A surface that mixes hydrophobic side chains with glutamines and exposed backbone poses two chemical problems at once: a binder must cover the nonpolar groups, and it must offer hydrogen-bond partners to the polar groups that it shields from water. Here such a surface is formed by the helices and loops of an archaeal winged helix-turn-helix domain-containing protein, and the binder is a nanobody.

Target sequence: MKGKKRERILRVLLNNPNGSLSQYRIAKEAGCTHVWVLKVLAKLEKKKLIKKTKIIDIQGLFSYWLEISNYPLYREYNIQNPLELLKTTPLKYALTTYYAESLTQHYLFPSRVDIYVQEQDLEAWHTLLTKNGLVGKGNTRILLDDEHVFYANQKKTDYRIVSTPQLILDLFREQGVAIEAAQMLMKKEYHDLIQ

Starting nanobody: QVQLVETGGGLVQPGGSLKLSCAASGSTSRMFLAGWYRQAPGKQRELVATMIGGYPMISEDSVKGRFTISRDNAKNTVYLQMNSLKPEDTAVYYCNAMFSILSSEQYWGQGTQVTVSS

Here is the predicted structure of the unmutated complex.
């Protein structure tokens, strides 16, 4: 649980980079104790990544997040028209990687549909997806991670996508051509901090 | 200047194992992204495995389950453990690294020959 709480605090900080949130508000939005937030913030400040709650080294902070974050569990499917299913489902989800990047800045060709889902909905997703396709290597993955991955998620057209910091993290972890897309998003989102 | 030095290549029989090492030297920080590429004679250089942060990724289906990438941050070194080697794995293996999350510059080693032959 400690590693997940660290990621939650990083996600809150990266969504609020300018020091606008108090330590108390960060604890509320990360769903952890104020004492734990203080410990994590003290470590980040000692590493010269933040000052109080303001990010001062965005590159270092993302590098740290990449080092401590675990890759999500996933199931693969080959689905006919996966985006149409996402438009109509009542199930909670957030797109990441290629389609979320395409909806945000359209740099990558969207080659795979990756969605975070809630653990309690896994059987419902399996039923929905197998009515419309097959289990196995294909064009669609459902991802399972900490519920906080949905923090500050966004609506883009008819879809829900992860927050921009989460998208940057997930694109870096795809590697290859997705690294350049992650760098572009990072430079655009955090321009004032990179200077 | 940053230098990447590969070691551990050589001649091995089919079914054998090798462990490649790539050590970074110079005045740089730790590797942000590190990886292994290979180039067989007359073929294009291809990505075999990469590691970013703590996440290994094996890019070639033909080596999944046989190759493992790892790193030692204290030694600023990345490794490729190669098991159950096949003649098709014969290539020059190159280390590649980036040292900053926003850098466009990639560094390359000079390569180490791996030959799998009876």
């Amino acid at each position: 649980m400690k590693g997940k709480k660290r990621e939650r605090i990083l996600r809150v900080l990266l969504n609020n980079p300018n020091g606008s949130l108090s330590q108390y508000r960060i604890a509320k939005e990360a769903g952890c104790t104020h004492v734990w937030v203080l410990k994590v913030l003290a470590k980040l400040e000692k590493k010269k990544l933040i000052k109080k709650t303001k990010i001062i080294d965005i590159q270092g902070l993302f590098s740290y997040w990449l080092e401590i974050s675990n890759y999500p569990l996933y199931r693969e499917y080959n689905i006919q028209n996966p985006l149409e299913l996402l438009k109509t489902t009542p199930l909670k989800y957030a797109l990441t990687t290629y389609y979320a990047e395409s909806l945000t800045q359209h740099y990558l060709f969207p080659s795979r549909v990756d969605i975070y889902v809630q653990e309690q909905d896994l059987e419902a997703w399996h039923t929905l997806l197998t009515k419309n396709g097959l289990v196995g290597k294909g064009n669609t993955r459902i991802l399972l991670d900490d519920e906080h991955v949905f923090y500050a998620n966004q609506k883009k057209t008819d879809y829900r996508i992860v927050s921009t910091p989460q998208l940057i993290l997930d694109l870096f972890r795809e590697q290859g051509v997705a690294i350049e897309a992650a760098q572009m998003l990072m430079k655009k989102e955090y321009h004032d901090l990179i200077q | 200047q940053v230098q990447l030095v590969e070691t551990g290549g050589g001649l091995v029989q089919p079914g054998g194992s090798l462990k490649l090492s790539c050590a970074a030297s110079g005045s740089t920080s730790r590797m942000f992204l590190a990886g292994w590429y290979r180039q067989a004679p007359g073929k294009q250089r291809e990505l075999v495995a990469t590691m970013i942060g703590g996440y290994p990724m094996i890019s070639e289906d033909s080596v999944k389950g046989r190759f493992t990438i790892s790193r030692d941050n204290a030694k600023n070194t990345v490794y490729l453990q190669m098991n159950s080697l096949k003649p098709e794995d014969t290539a020059v293996y190159y280390c590649n690294a980036m040292f900053s999350i926003l850098s466009s510059e990639q560094y390359w080693g000079q390569g180490t020959q791996v030959t799998v032959s009876s």

All structures and changes in binding described here are computed predictions, not measurements. Residues are numbered sequentially along each chain, without an antibody numbering scheme.

At the outset, the nanobody's CDR3 places Ile101 and Leu102 against helical target residues, including Phe62, Phe172 and Met186. Phe32 of CDR1 also meets target Phe172, while CDR2 contacts target Gln175 and the loop from Ser69 to Tyr71. Each variant is made from and compared with the parent sequence, meaning the best design so far.

## Variant 1: I101F

The CDR3 mutation I101F scores far below the parent sequence. Ile101 lies among target Gln59, Phe62, Phe172 and Met186, and its backbone hydrogen-bonds to Gln183. With phenylalanine, no reliable binding pose emerges. Both residues are hydrophobic, so the likely difficulty is fitting a larger, rigid ring into this space.

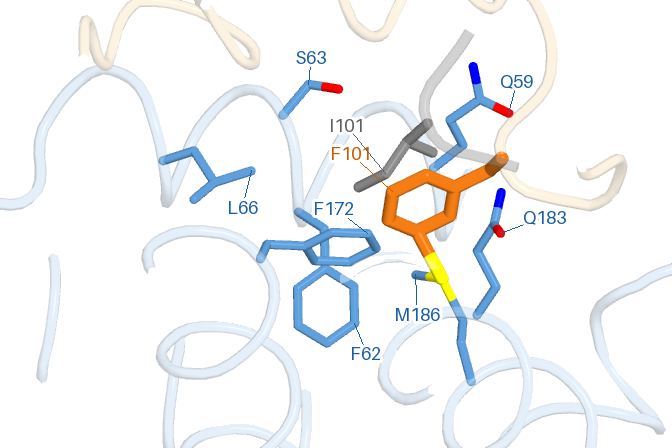
I101F, with the old side chain gray, the new one orange, and target residues including Phe62, Phe172 and Met186 blue. Here and below, any dashes link polar atoms that lie close in one sampled model; the discussion ignores those that don't recur across predictions.

## Variant 2: T50I and I101R

Combining T50I in CDR2 with I101R puts the variant far below the parent sequence. The first mutation removes the hydroxyl that bonds to target Gln175, and the second brings a charge into largely nonpolar surroundings. Either could be costly, but the modelled complex is too uncertain to show how.

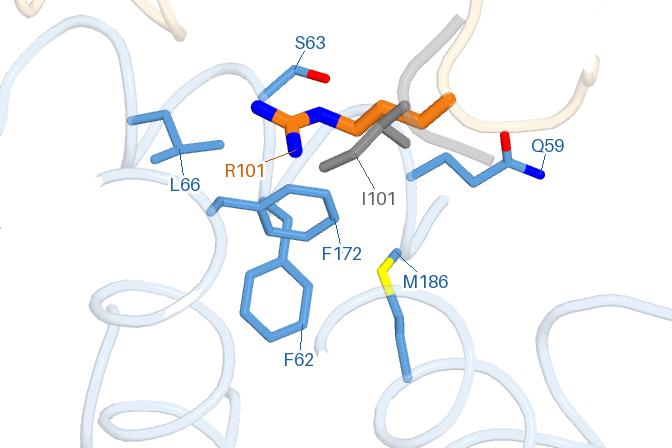
I101R, overlaid on the parent pose, near target Phe62, Leu66 and Phe172.

## Variant 3: I101L

With I101L, the nanobody scores about level with the parent sequence. Leucine keeps isoleucine's contacts, reaches target Ser63 and adds a backbone hydrogen bond to Gln59. The neighboring binder residue, Leu102, gains backbone bonds to target Gln59 and Lys187 but loses its packing against Gln183. An aliphatic side chain of equal size seems to fit without advantage, and Ile101 stays.

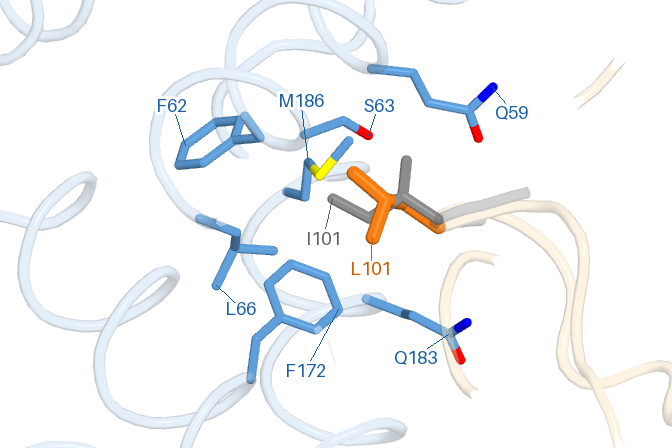
I101L among target Gln59, Phe62, Ser63, Phe172 and Met186.

## Variant 4: M51L

M51L, in CDR2, leaves the score essentially unchanged. Methionine only grazes target Gln175, and leucine does the same. With so little contact, exchanging one nonpolar side chain for another probably matters little to the interface, and the mutation is not kept.

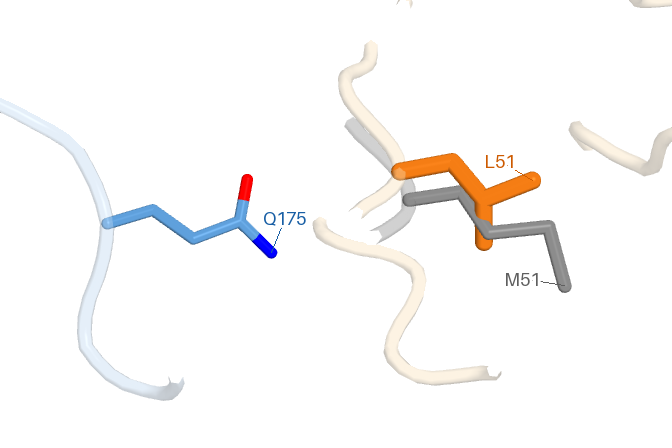
M51L beside target Gln175.

## Variant 5: L102Y

The variant carrying L102Y in CDR3 falls far below the parent sequence. Leu102 rests against target Gln59, Gln183, Met186, Lys187 and Ile194, a setting in which even the polar residues offer nonpolar methylene groups. The tyrosine variant cannot be placed with confidence, perhaps because its long, flat side chain fits this surface poorly.

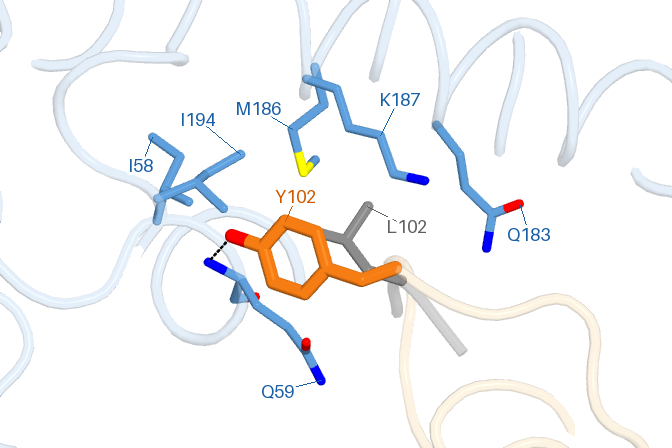
L102Y near target Met186, Lys187 and Ile194.

## Variant 6: L33R and L102G

Together, L33R in CDR1 and L102G score far below the parent sequence. Binder Leu33 makes only glancing contact with target Ile179, and arginine adds bulk and charge there. Glycine deletes the side chain that covers target Met186 and Ile194 and may also loosen CDR3. No dependable pose results, and the two effects cannot be separated.

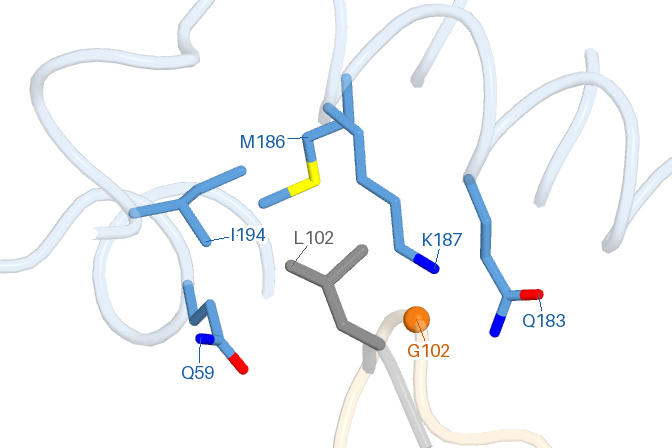
L102G, overlaid on the parent pose, near target Gln183, Met186 and Ile194.

## Variant 7: T50I and I52V

Two CDR2 mutations, T50I and I52V, take the score far below that of the parent sequence. Ile50 touches target Gln175 but cannot supply threonine's hydrogen bond. Val52, one carbon smaller than isoleucine, keeps contact with target Phe172 and loses Gln175. Both changes affect the same glutamine, which suggests that it matters, although neither is tested alone.

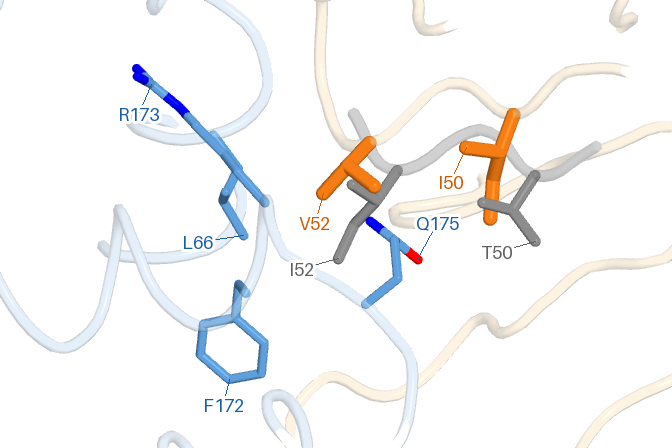
T50I and I52V with target Phe172 and Gln175.

## Variant 8: G53I and I101Q

When G53I in CDR2 accompanies I101Q, the nanobody scores far below the parent sequence. Gly53 only brushes target Glu67, whereas Ile101 sits against the target's two phenylalanines. A polar amide plausibly suits that nonpolar setting poorly, but with two mutations and no trustworthy pose, the loss cannot be assigned to either.

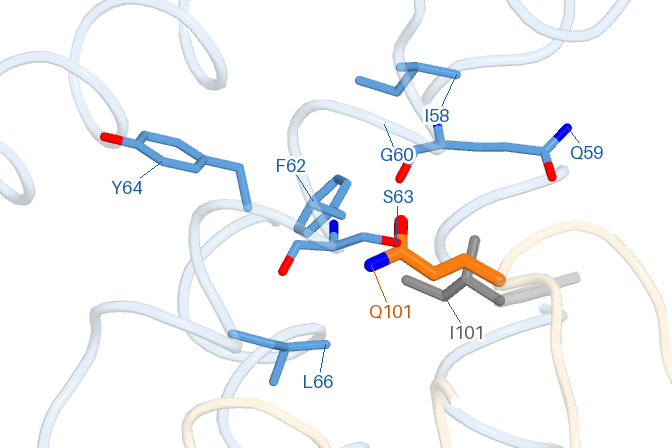
I101Q, overlaid on the parent pose, near target Gln59, Phe62 and Leu66.

## Variant 9: F32D

F32D, in CDR1, scores below the parent sequence. The phenylalanine ring lies against target Leu66 and Phe172; aspartate instead hydrogen-bonds to Ser63. Elsewhere, binder Tyr55 gains contacts with target Leu66 and Ser69, and binder Asn73 bonds to target Glu67. These additions apparently do not repay the loss of hydrophobic cover from the ring.

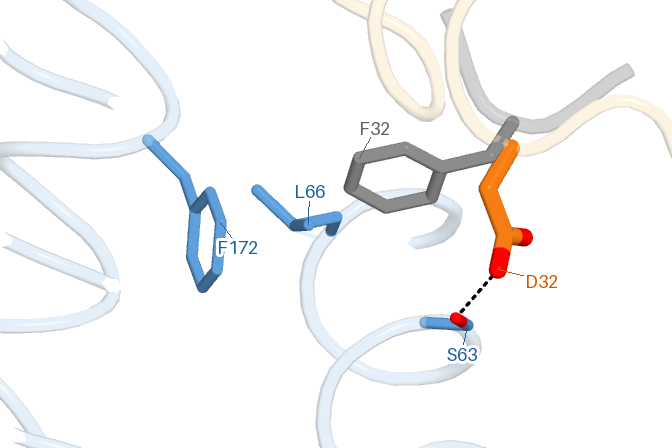
F32D beside target Ser63, Leu66 and Phe172.

## Variant 10: I52D and I101V

The pair I52D and I101V lands far below the parent sequence. Aspartate puts a charge where Ile52 meets target Phe172 and Gln175, while valine shortens the side chain facing target Phe62 and Met186. A buried charge and incomplete packing are both possible causes, but the prediction yields no firm pose in which to examine them.

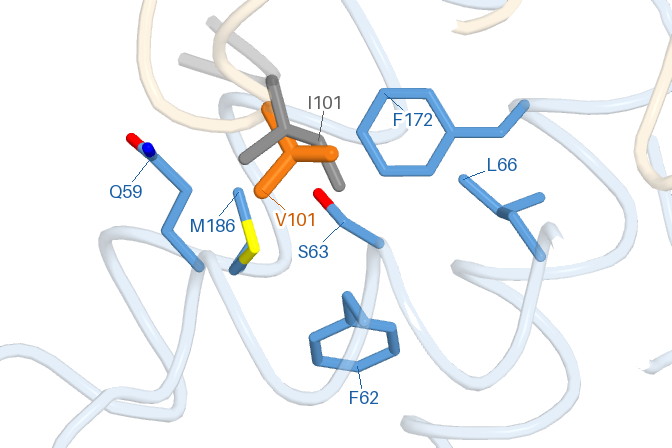
I101V near target Phe62, Phe172 and Met186.

## Variant 11: T50L

On its own, T50L scores below the parent sequence. Leucine replaces the hydrogen bond to target Gln175 with simple packing, and a new bond between binder Asn73 and target Glu67 does not make up the difference. This single mutation suggests that the glutamine's amide is better served by a small polar partner at position 50.

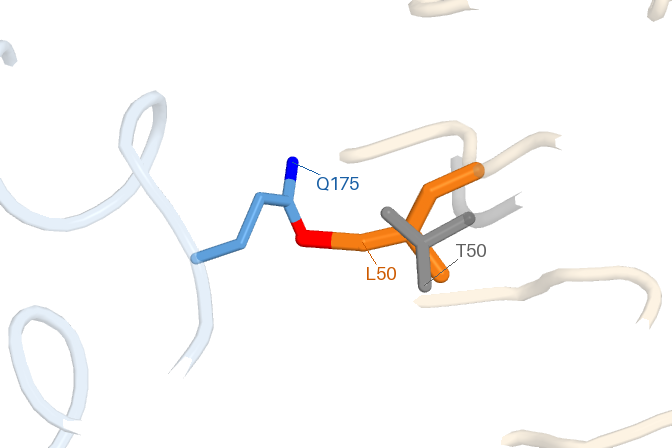
T50L beside target Gln175.

## Variant 12: M98N and L102H

Making both M98N and L102H in CDR3 gives a score far below that of the parent sequence. Met98 scarcely reaches target Gln183, while Leu102 has broad contact around target Met186. That makes the polar histidine ring the likelier cause, though the mutations are not separated and the variant's binding geometry is unresolved.

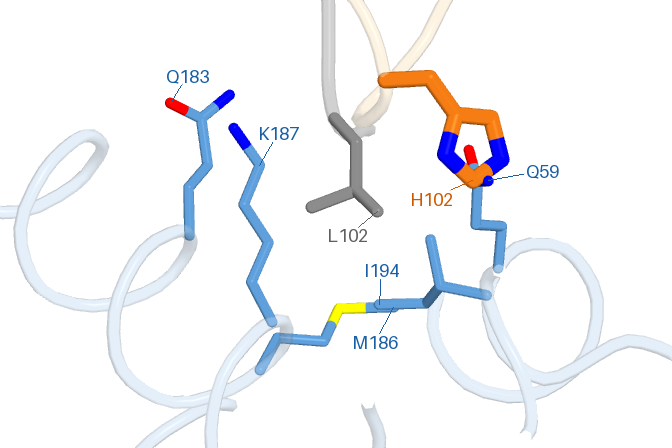
L102H, overlaid on the parent pose, near target Met186, Lys187 and Ile194.

## Variant 13: T50L and S100V

T50L combined with S100V in CDR3 comes in below the parent sequence. Two hydroxyls disappear, and with them the bonds from Thr50 to target Gln175 and from Ser100 to target Gln59, which valine hardly contacts. Binder Tyr55 and Ile101 also lose contact with target Arg173 and Met186, respectively. Since T50L alone gives a similar outcome, no separate cost of S100V is established.

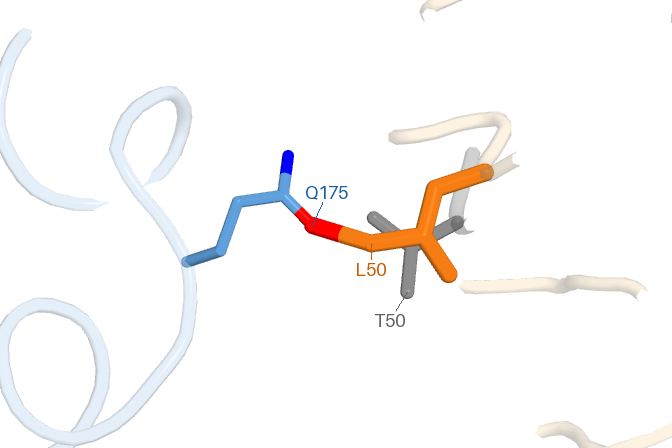
T50L in the double mutant, beside target Gln175.

## Variant 14: F32W and L102E

With F32W and L102E, the variant scores far below the parent sequence. Tryptophan enlarges the ring facing target Leu66 and Phe172, and glutamate puts a carboxylate where leucine covers target Met186 and Ile194. Nearby target Lys187 might seem to offer a salt bridge, yet no convincing complex is predicted. Either mutation could be responsible.

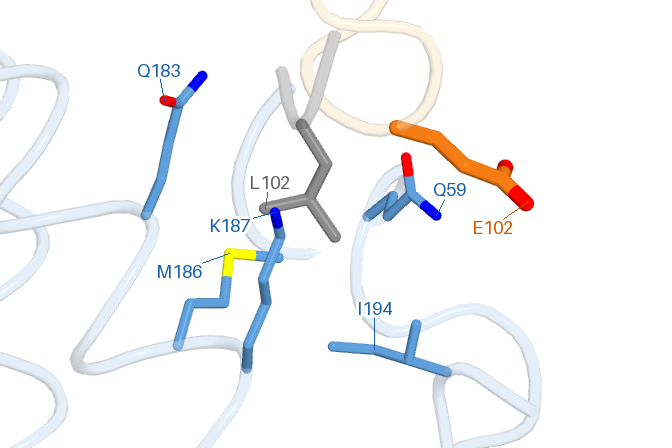
L102E, overlaid on the parent pose, near target Met186, Lys187 and Ile194.

## Variant 15: I52V and G54K

The CDR2 mutations I52V and G54K together score above the parent sequence. Gly54 only skims target Leu66 and Glu67, whereas Lys54 hydrogen-bonds to target Asn70 and the backbone of Glu67 and Ser69. A flexible chain ending in an ammonium group is well suited to reaching such carbonyl oxygens.

Val52 gives up target Phe172 but still touches Gln175, and the binder backbone at positions 51 and 52 now bonds to that glutamine. Binder Tyr55 also gains contacts with target Leu66 and Ser69. The richer hydrogen bonding may explain the gain, but the credit belongs to the pair, and both mutations enter the parent sequence.

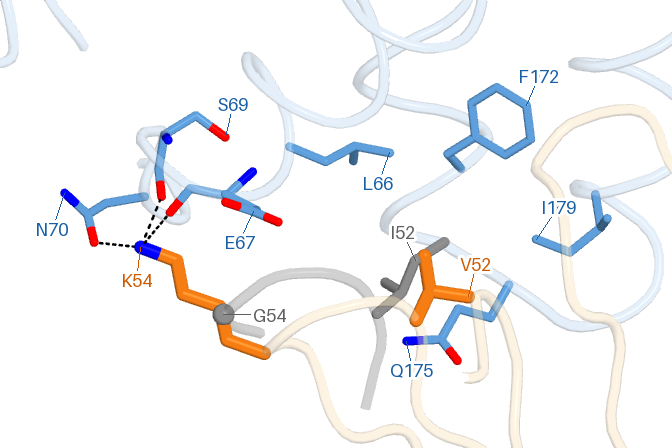
I52V and G54K with target Glu67, Ser69, Asn70 and Gln175.

## Variant 16: G53I

Adding G53I lifts the score above that of the new parent sequence. Gly53 has no persistent target contact, while isoleucine settles against target Leu66 and Glu67. The added packing appears to outweigh a lost hydrogen bond between binder Tyr55 and target Ser69, and the mutation is carried forward. Its earlier showing in variant 8 may therefore reflect I101Q, although the neighboring CDR2 residues also differ.

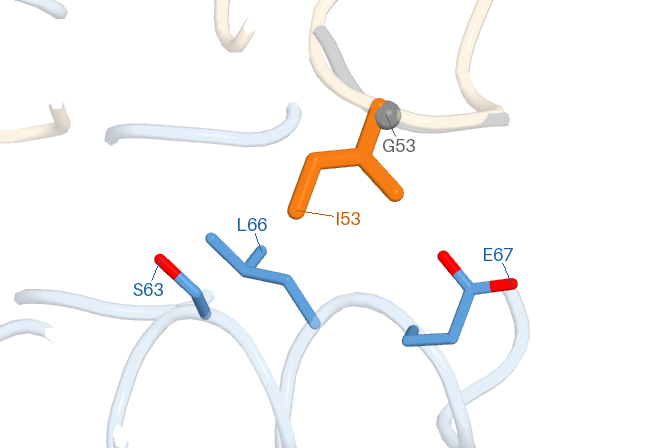
G53I beside target Ser63, Leu66 and Glu67.

## Variant 17: T50Y

T50Y scores far below the parent sequence. Tyrosine contacts target Gln175 and Ile179 and bonds to the backbone of Gly176, but the hydrogen bonds to Gln175 from binder positions 50 and 52 are gone. Binder Phe32 and Leu33 also lose target Leu66 and Ile179, respectively. New bonds to target Ser69 and Gln59 do not compensate, suggesting that the large ring displaces more useful interactions. Thr50 stays.

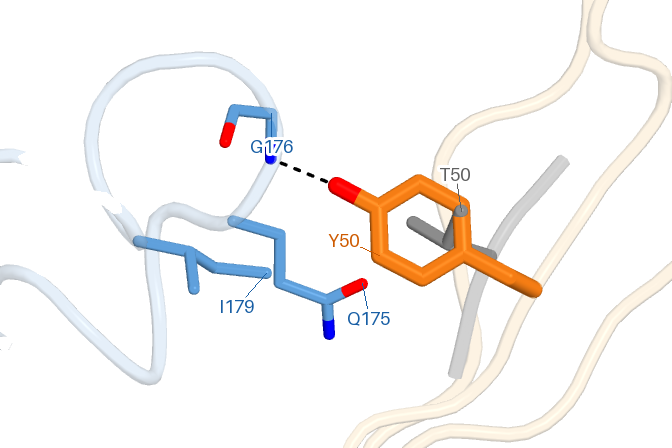
T50Y with target Gln175, Gly176 and Ile179.

## The resulting design

The best design carries I52V, G53I and G54K. It scores far above the starting nanobody, and its interface is predicted with confidence.

Final sequence: QVQLVETGGGLVQPGGSLKLSCAASGSTSRMFLAGWYRQAPGKQRELVATMVIKYPMISEDSVKGRFTISRDNAKNTVYLQMNSLKPEDTAVYYCNAMFSILSSEQYWGQGTQVTVSS

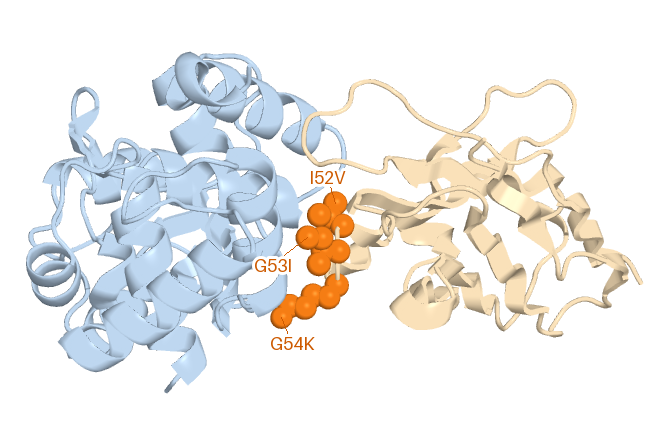
The final complex, with the target pale blue, the nanobody pale orange and the mutated side chains as orange spheres.

The predictions favor a binder with medium-sized aliphatic side chains in CDR3: isoleucine or leucine at 101, against target Phe62 and Phe172, and leucine at 102, against target Met186 and Ile194. Binder Phe32 extends this hydrophobic cover to target Leu66. In CDR2, they favor a small hydrogen-bonding residue, Thr50, at target Gln175, along with the pairing of Val52 and Lys54 and a nonpolar side chain at 53. Binder Lys54 and Tyr55 engage the target loop around Ser69. The final model also has a salt bridge from binder Arg30 to target Glu67 and places binder Lys64 near the like-charged target Lys137, though neither is tested by mutation.

The changes to avoid, on these predictions, are aromatic rings at binder positions 101 and 102, aspartate at 32, and larger residues at 50 that give up the bond to target Gln175. Polar, charged or smaller residues at 101 and 102 also look unfavorable, although that evidence comes only from double mutants.